# Editing a minibinder against a MarR-type helix-turn-helix protein

The target is an HTH marR-type domain-containing protein from unclassified Methanomassiliicoccales.

Target sequence: MSKVAFCPHCHRAVSSVKYGDRIVLYLDRFKPLPEDVRDIKDPRRFTAEGLSDSLGIPIAAVYRAKEQLVAQGILDLTLRWRLNKDGKRVFMFSLTPRGRAYAAALRAFQQSMEEALP

Starting minibinder sequence: SSSSSEKKAIKKRLLKRFKKHMKYILEILKDSGNGDDADVILKMLLPKFVKFFYEVLKKLEKQ

Structure prediction before any mutation:
Amino acid sequence: MSKVAFCPHCHRAVSSVKYGDRIVLYLDRFKPLPEDVRDIKDPRRFTAEGLSDSLGIPIAAVYRAKEQLVAQGILDLTLRWRLNKDGKRVFMFSLTPRGRAYAAALRAFQQSMEEALP
Amino acid sequence: SSSSSEKKAIKKRLLKRFKKHMKYILEILKDSGNGDDADVILKMLLPKFVKFFYEVLKKLEKQ
Repeated sequence: MSKVAFCPHCHRAVSSVKYGDRIVLYLDRFKPLPEDVRDIKDPRRFTAEGLSDSLGIPIAAVYRAKEQLVAQGILDLTLRWRLNKDGKRVFMFSLTPRGRAYAAALRAFQQSMEEALP
Repeated sequence: SSSSSEKKAIKKRLLKRFKKHMKYILEILKDSGNGDDADVILKMLLPKFVKFFYEVLKKLEKQ
């Protein structure tokens, strides 16, 4: 079997870095989450599973990106959501003010690179 | 001028534009009161700028 394009080392490294920015840019499309989880209109959207489904990112990669984004002060996981009364609480992904600034800077970078190319 | 000379001119122009955009982003972040955040954000963006610059240089050298 030949899967030359899927070197495990290269694939893993590229996927991890790339996915974090996609999560940040996605979250930046929505208003800041209210302090009361009951006021959130579509709470699943902000869970790891919801992000995995919405972005087409493997759930394990979402968890790895989460660790990096939290360490960088980009992501806040203070809010919890429970799918049902018998379910366990899951983290809700929310951008910090630094995270919003990073998203804005990243969009500006992408626009600058597009303008630099004919 | 030669193709090599044209590639050097393009490379220099891209580097100037790259530096200008980095300075612009830094100034916006500092003016907004995100000074401490600006240092963290620049450290996150710098590898992406470097990677993009090298990718452009590689394409120019192949021509």

All structures, and all gains, losses and neutral effects described here, are computational estimates rather than measurements.

1. In silico, H21L with K59A should raise affinity for the target. In the binder's first helix, H21 lies against target S112, whereas L21 meets target A108 and F109, a nonpolar surface that plausibly suits leucine better. In the second helix, K59 has no lasting contact and A59 only grazes target H9 and C10. The pose shifts, and binder R17 gains a salt bridge to target E115. Neither edit can be credited alone, and both pass into the new parent.

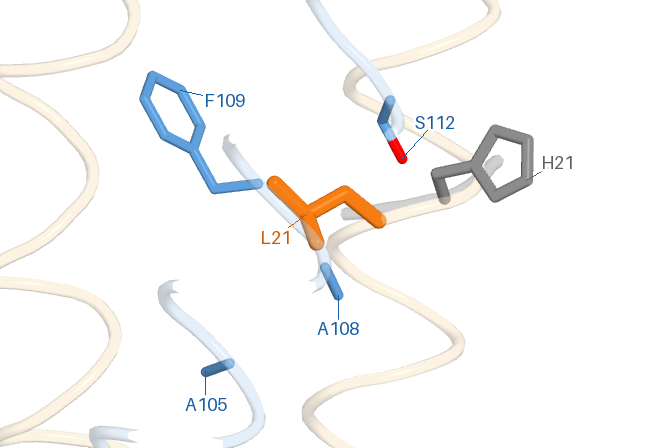
H21L beside target A108, F109 and S112, with the old side chain gray, the new one orange and target residues blue. Only one of the repeated predictions is pictured each time, with dashes for its possible hydrogen bonds; the discussion ignores those that don't recur across predictions.

2. Binding is evaluated for I41K with K51F, which is predicted to hurt it severely. Both positions are in the second helix, where I41 rests on target A101 and Y102 and K51 holds no target residue. The variant cannot be placed reliably, so its contacts are unknown. A charge on the nonpolar patch under position 41 is a likely cause, though K51F may contribute. The parent stays.

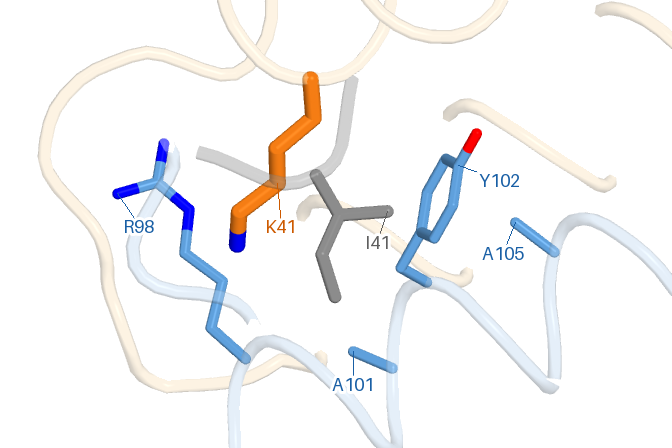
I41K with target R98, A101, Y102 and A105.

3. Once E55R is made, the modelled interaction with the target is about as strong as the parent's. Neither glutamate nor arginine at this second-helix position keeps hold of the target, so the reversed charge seems to have little to act on in this pose. The edit is not kept.

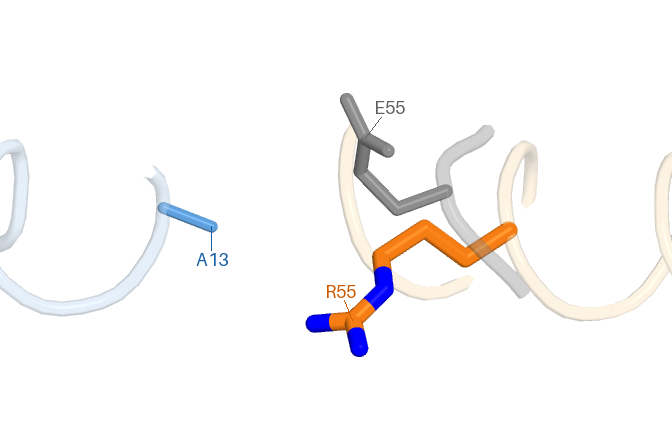
E55R with target A13.

4. The variant carrying R17W and K48D is a weaker predicted binder. W17 lies on target S112 and A116 but cannot replace the salt bridge from R17 to target E115. In the second helix, K48 pairs with target D21 and lies along target L106 and F109, despite the nearby positive charge of target K18. D48 reverses this arrangement, pairing with K18 while facing the like charge of D21, and no longer reaches L106. The pose shifts. Either edit could explain the loss, and both are dropped.

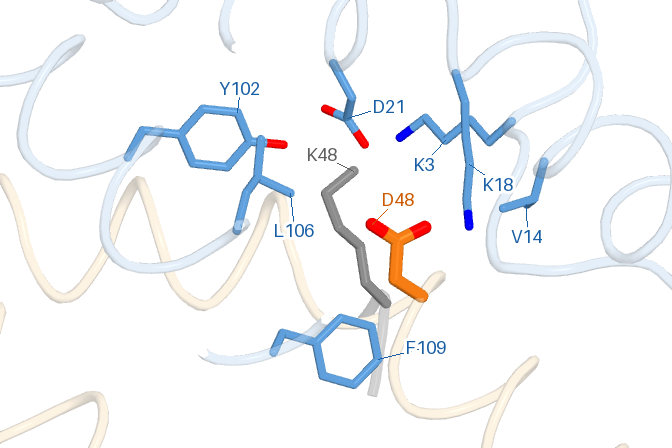
K48D with target K18, D21, L106 and F109.

5. In silico, K51Y with E55L should leave affinity about unchanged. Neither original side chain engages the target. In a shifted pose, Y51 settles against target F6 and V14, L55 brushes target A5, and binder Y54 also reaches F6. The added nonpolar contact brings no evident benefit, for reasons the structure leaves unclear, and the parent is retained.

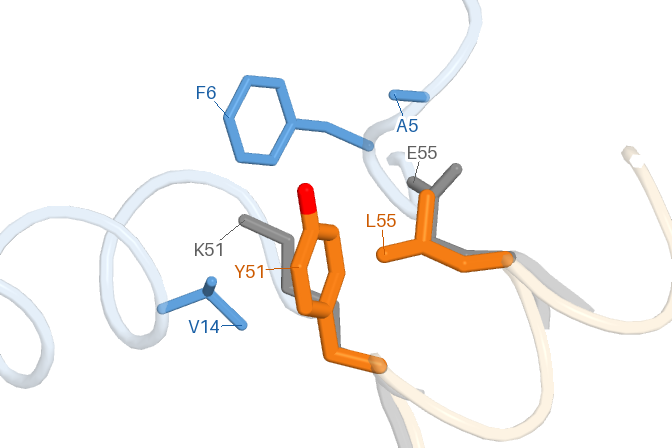
K51Y and E55L with target A5, F6 and V14, the old binder laid onto the new pose.

6. Evaluated for binding, R13S with I41L is predicted to weaken it. In the first helix, R13 lies against target A116 and hydrogen-bonds to its backbone, and the short serine does neither. L41 keeps the isoleucine's contacts with target A101 and Y102 and adds R98, but the pose shifts and binder L45 leaves target F109. The missing hydrogen bond is a plausible cost, although the edits are not separated. Neither is kept.

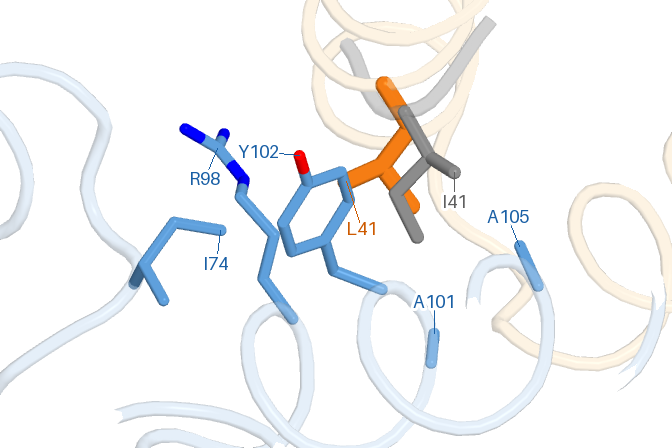
I41L with target R98, A101 and Y102.

7. Once F52L is made, the predicted interaction is greatly strengthened. F52, in the second helix, contacts target M113 and L117. L52 keeps M113 and exchanges L117 for target A13 and V14, so it spans two target helices. Elsewhere, binder I10 reaches target V4, binder F18 meets target F109, and binder Q63 hydrogen-bonds to the backbone of target A5. The smaller, still hydrophobic side chain probably lets the surfaces fit more closely. This variant becomes the parent.

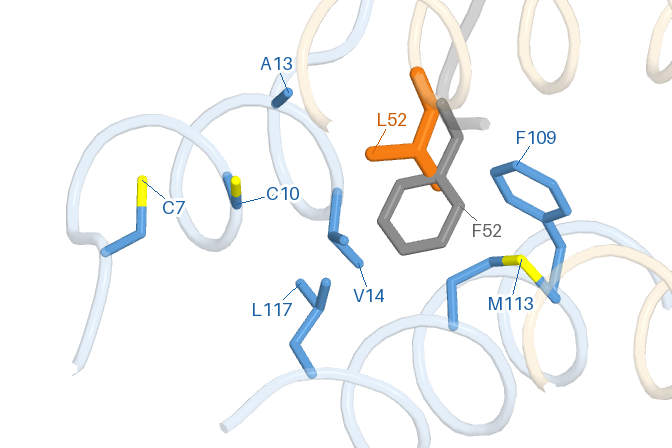
F52L with target A13, V14, M113 and L117.

8. As a variant of this parent, L21F with M44L is expected to bind more weakly. L21 now touches only target F109, and F21 adds A108. In the second helix, M44 stretches across target Q72, I74 and Y102, while L44 retains just Y102. The branched leucine may lack the reach of methionine, and the larger ring at 21 may carry its own cost. Both edits are discarded.

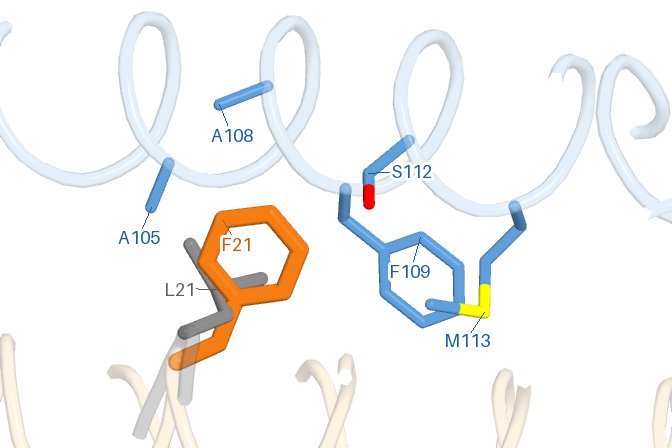
L21F with target A108 and F109.

9. In silico, V40I should lower affinity sharply. Valine and isoleucine at this second-helix position both lie against target R98, yet the pose shifts. Binder L21, Y24 and L29 gain contacts along the target helix containing A101, A108 and S112, while binder I10 loses target V4 and binder R13 releases target A116. One extra methylene group appears enough to reseat the binder at the expense of distant contacts. V40 stays.

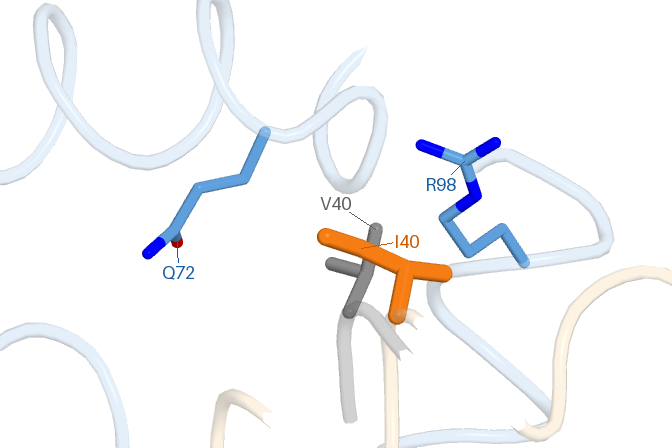
V40I with target Q72 and R98.

10. Binding is evaluated for L21F with E55R, which is computed to impair it greatly. F21 again covers target A108 and F109. In the present parent, E55 rests against target A13, a contact that R55 does not maintain. Binder I10 also loses target V4, and binder R13 and L14 no longer lie on target A116. This variant alone cannot apportion the loss between its edits, and neither is adopted.

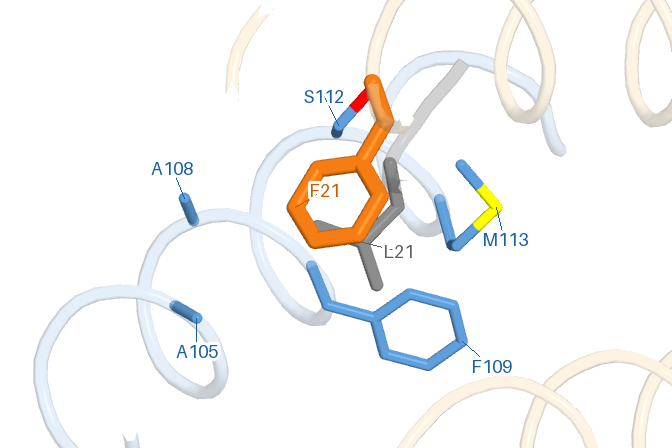
L21F with target A108, F109 and S112.

11. Once L45M is made, the modelled interaction is severely undermined. L45, midway along the second helix, nestles among target Y102, L106 and F109. M45 keeps both aromatic partners but trades L106 for A105. The pose shifts, separating binder I10 from target V4 and binder R13 from target A116. Both side chains are hydrophobic, which suggests that this site needs the branched shape of leucine. The parent is unchanged.

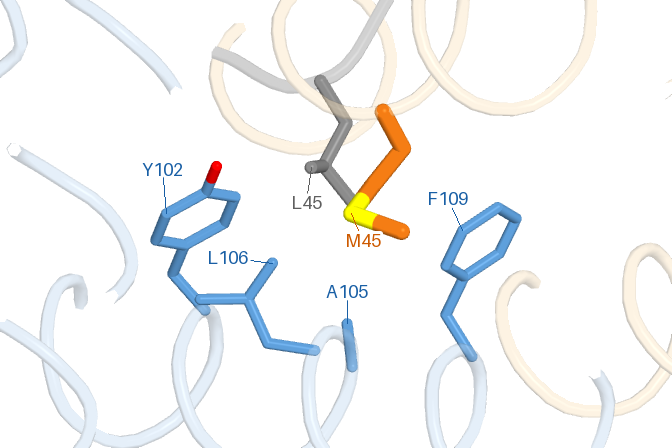
L45M with target Y102, A105, L106 and F109.

12. The variant with M44L and K51E is a much weaker predicted binder. L44 touches target Q72 and Y102 but again misses I74, while position 51 stays off the target as either lysine or glutamate. Binder I10, R13 and F18 lose their packing against target V4, A116 and F109, respectively. The repeated loss of I74 points toward a preference for methionine, though an effect of the charge reversal cannot be excluded. Neither edit is kept.

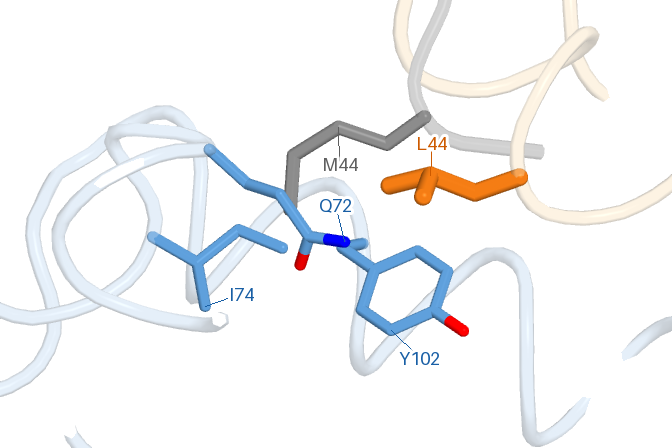
M44L with target Q72, I74 and Y102.

13. In silico, V40I with K43A should reduce affinity greatly. I40 remains on target R98, and position 43, also in the second helix, has no lasting contact before or after. The pose shifts, binder I10 leaves target V4 and P118, and binder R13 loses its hydrogen bond to target A116. The result resembles V40I alone, so K43A offers no apparent rescue, and the parent stands.

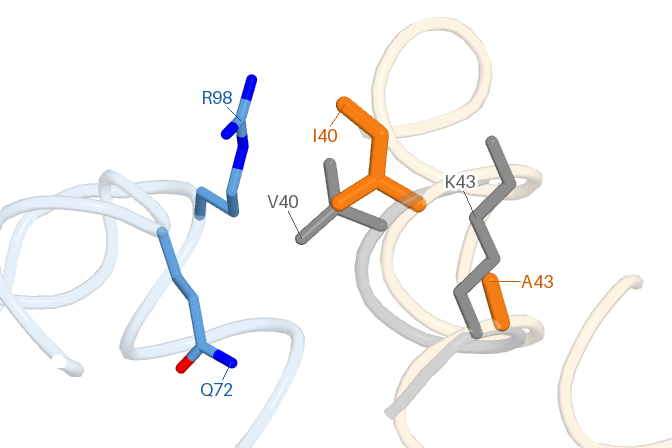
V40I and K43A with target Q72 and R98.

14. Evaluated on the current parent, E55R is predicted to hurt binding badly. R55 gives up the glutamate's contact with target A13 and finds no replacement. The pose shifts, and binder I10 and R13 lose the same interactions as in variant 13. This edit is neutral in variant 3, where E55 is not engaged, so F52L seems to have made position 55 matter by drawing it into the interface. E55 is retained.

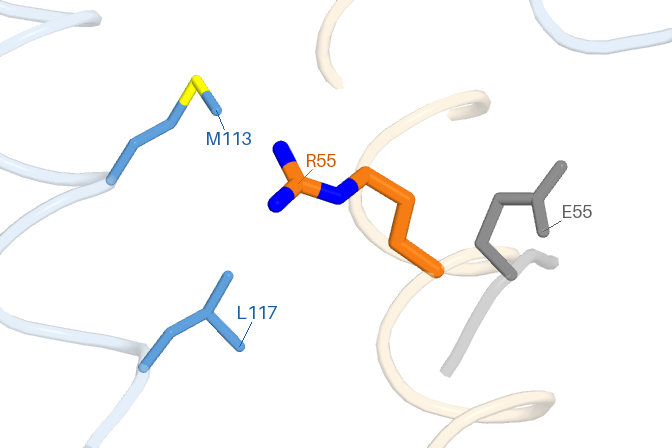
E55R with target M113 and L117, the old binder laid onto the new pose.

15. Once S5R and V40I are made, the computed interaction is far weaker. Position 5, early in the first helix, stays clear of the target with either side chain, and I40 still touches target R98. As in the other V40I variants, the pose shifts, binder L21 gains target S112, and binder I10 and R13 lose interactions near the target's termini. V40I is probably sufficient to explain the loss, and both edits are dropped.

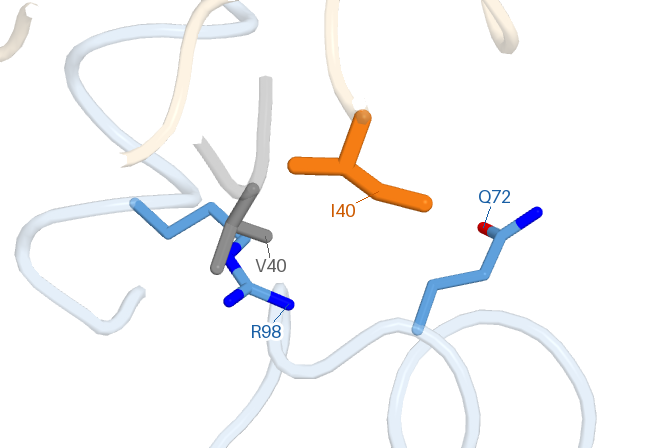
V40I with target Q72 and R98.

16. As a variant of the parent, L21F with L29E is a weaker binder by prediction. F21 spreads over target A105, A108 and F109, while binder I25 loses A105 and binder L52 loses target A13. In the first helix, L29 just grazes target A101, and E29 has no persistent partner. Every variant containing F21 fares worse despite its wider contact, which suggests crowding, but L21F is never tested alone. The parent is kept.

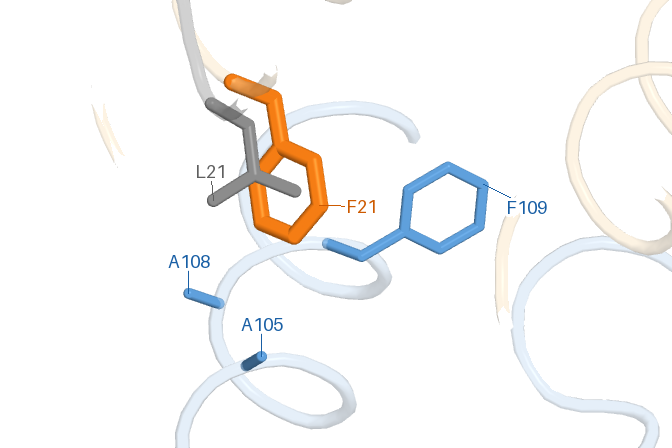
L21F with target A105, A108 and F109.

The best design overall is variant 7, which carries H21L, K59A and F52L. It is predicted to bind far better than the starting design, and its interface is modelled with confidence.

Final sequence: SSSSSEKKAIKKRLLKRFKKLMKYILEILKDSGNGDDADVILKMLLPKFVKLFYEVLKALEKQ

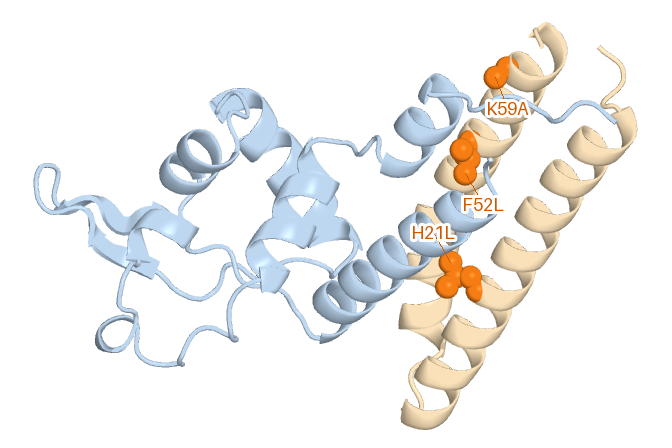
The whole final complex, with the target pale blue, the binder pale orange and the side chains that differ from the start as orange spheres.

The predictions favor a closely fitted hydrophobic core on the target helix running from R98 to A116. Binder I41 covers target A101 and Y102, L45 sits among target Y102, L106 and F109, and binder F18, L21 and F49 gather around target F109. The clearest preferences are for leucine over phenylalanine at binder position 52, against target A13, V14 and M113; leucine over methionine at 45; and valine over isoleucine at 40, beside target R98. Paired edits suggest, less firmly, leucine at 21, an uncharged side chain at 41, and a long, flexible methionine at 44 to reach target I74.

Around this core, the favored design pairs binder R17 with target E115, binder D37 with target R98, and binder K48 with target D21. Binder R13 hydrogen-bonds to the backbone of target A116 and binder I10 rests on target V4, contacts often lost in the weakest predicted binders. The models argue against extra bulk at 40 and 52, against arginine at 55 once E55 touches target A13, and tentatively against an aromatic ring at 21 or an acid at 48. On this target, side-chain shape appears to matter more than added contact.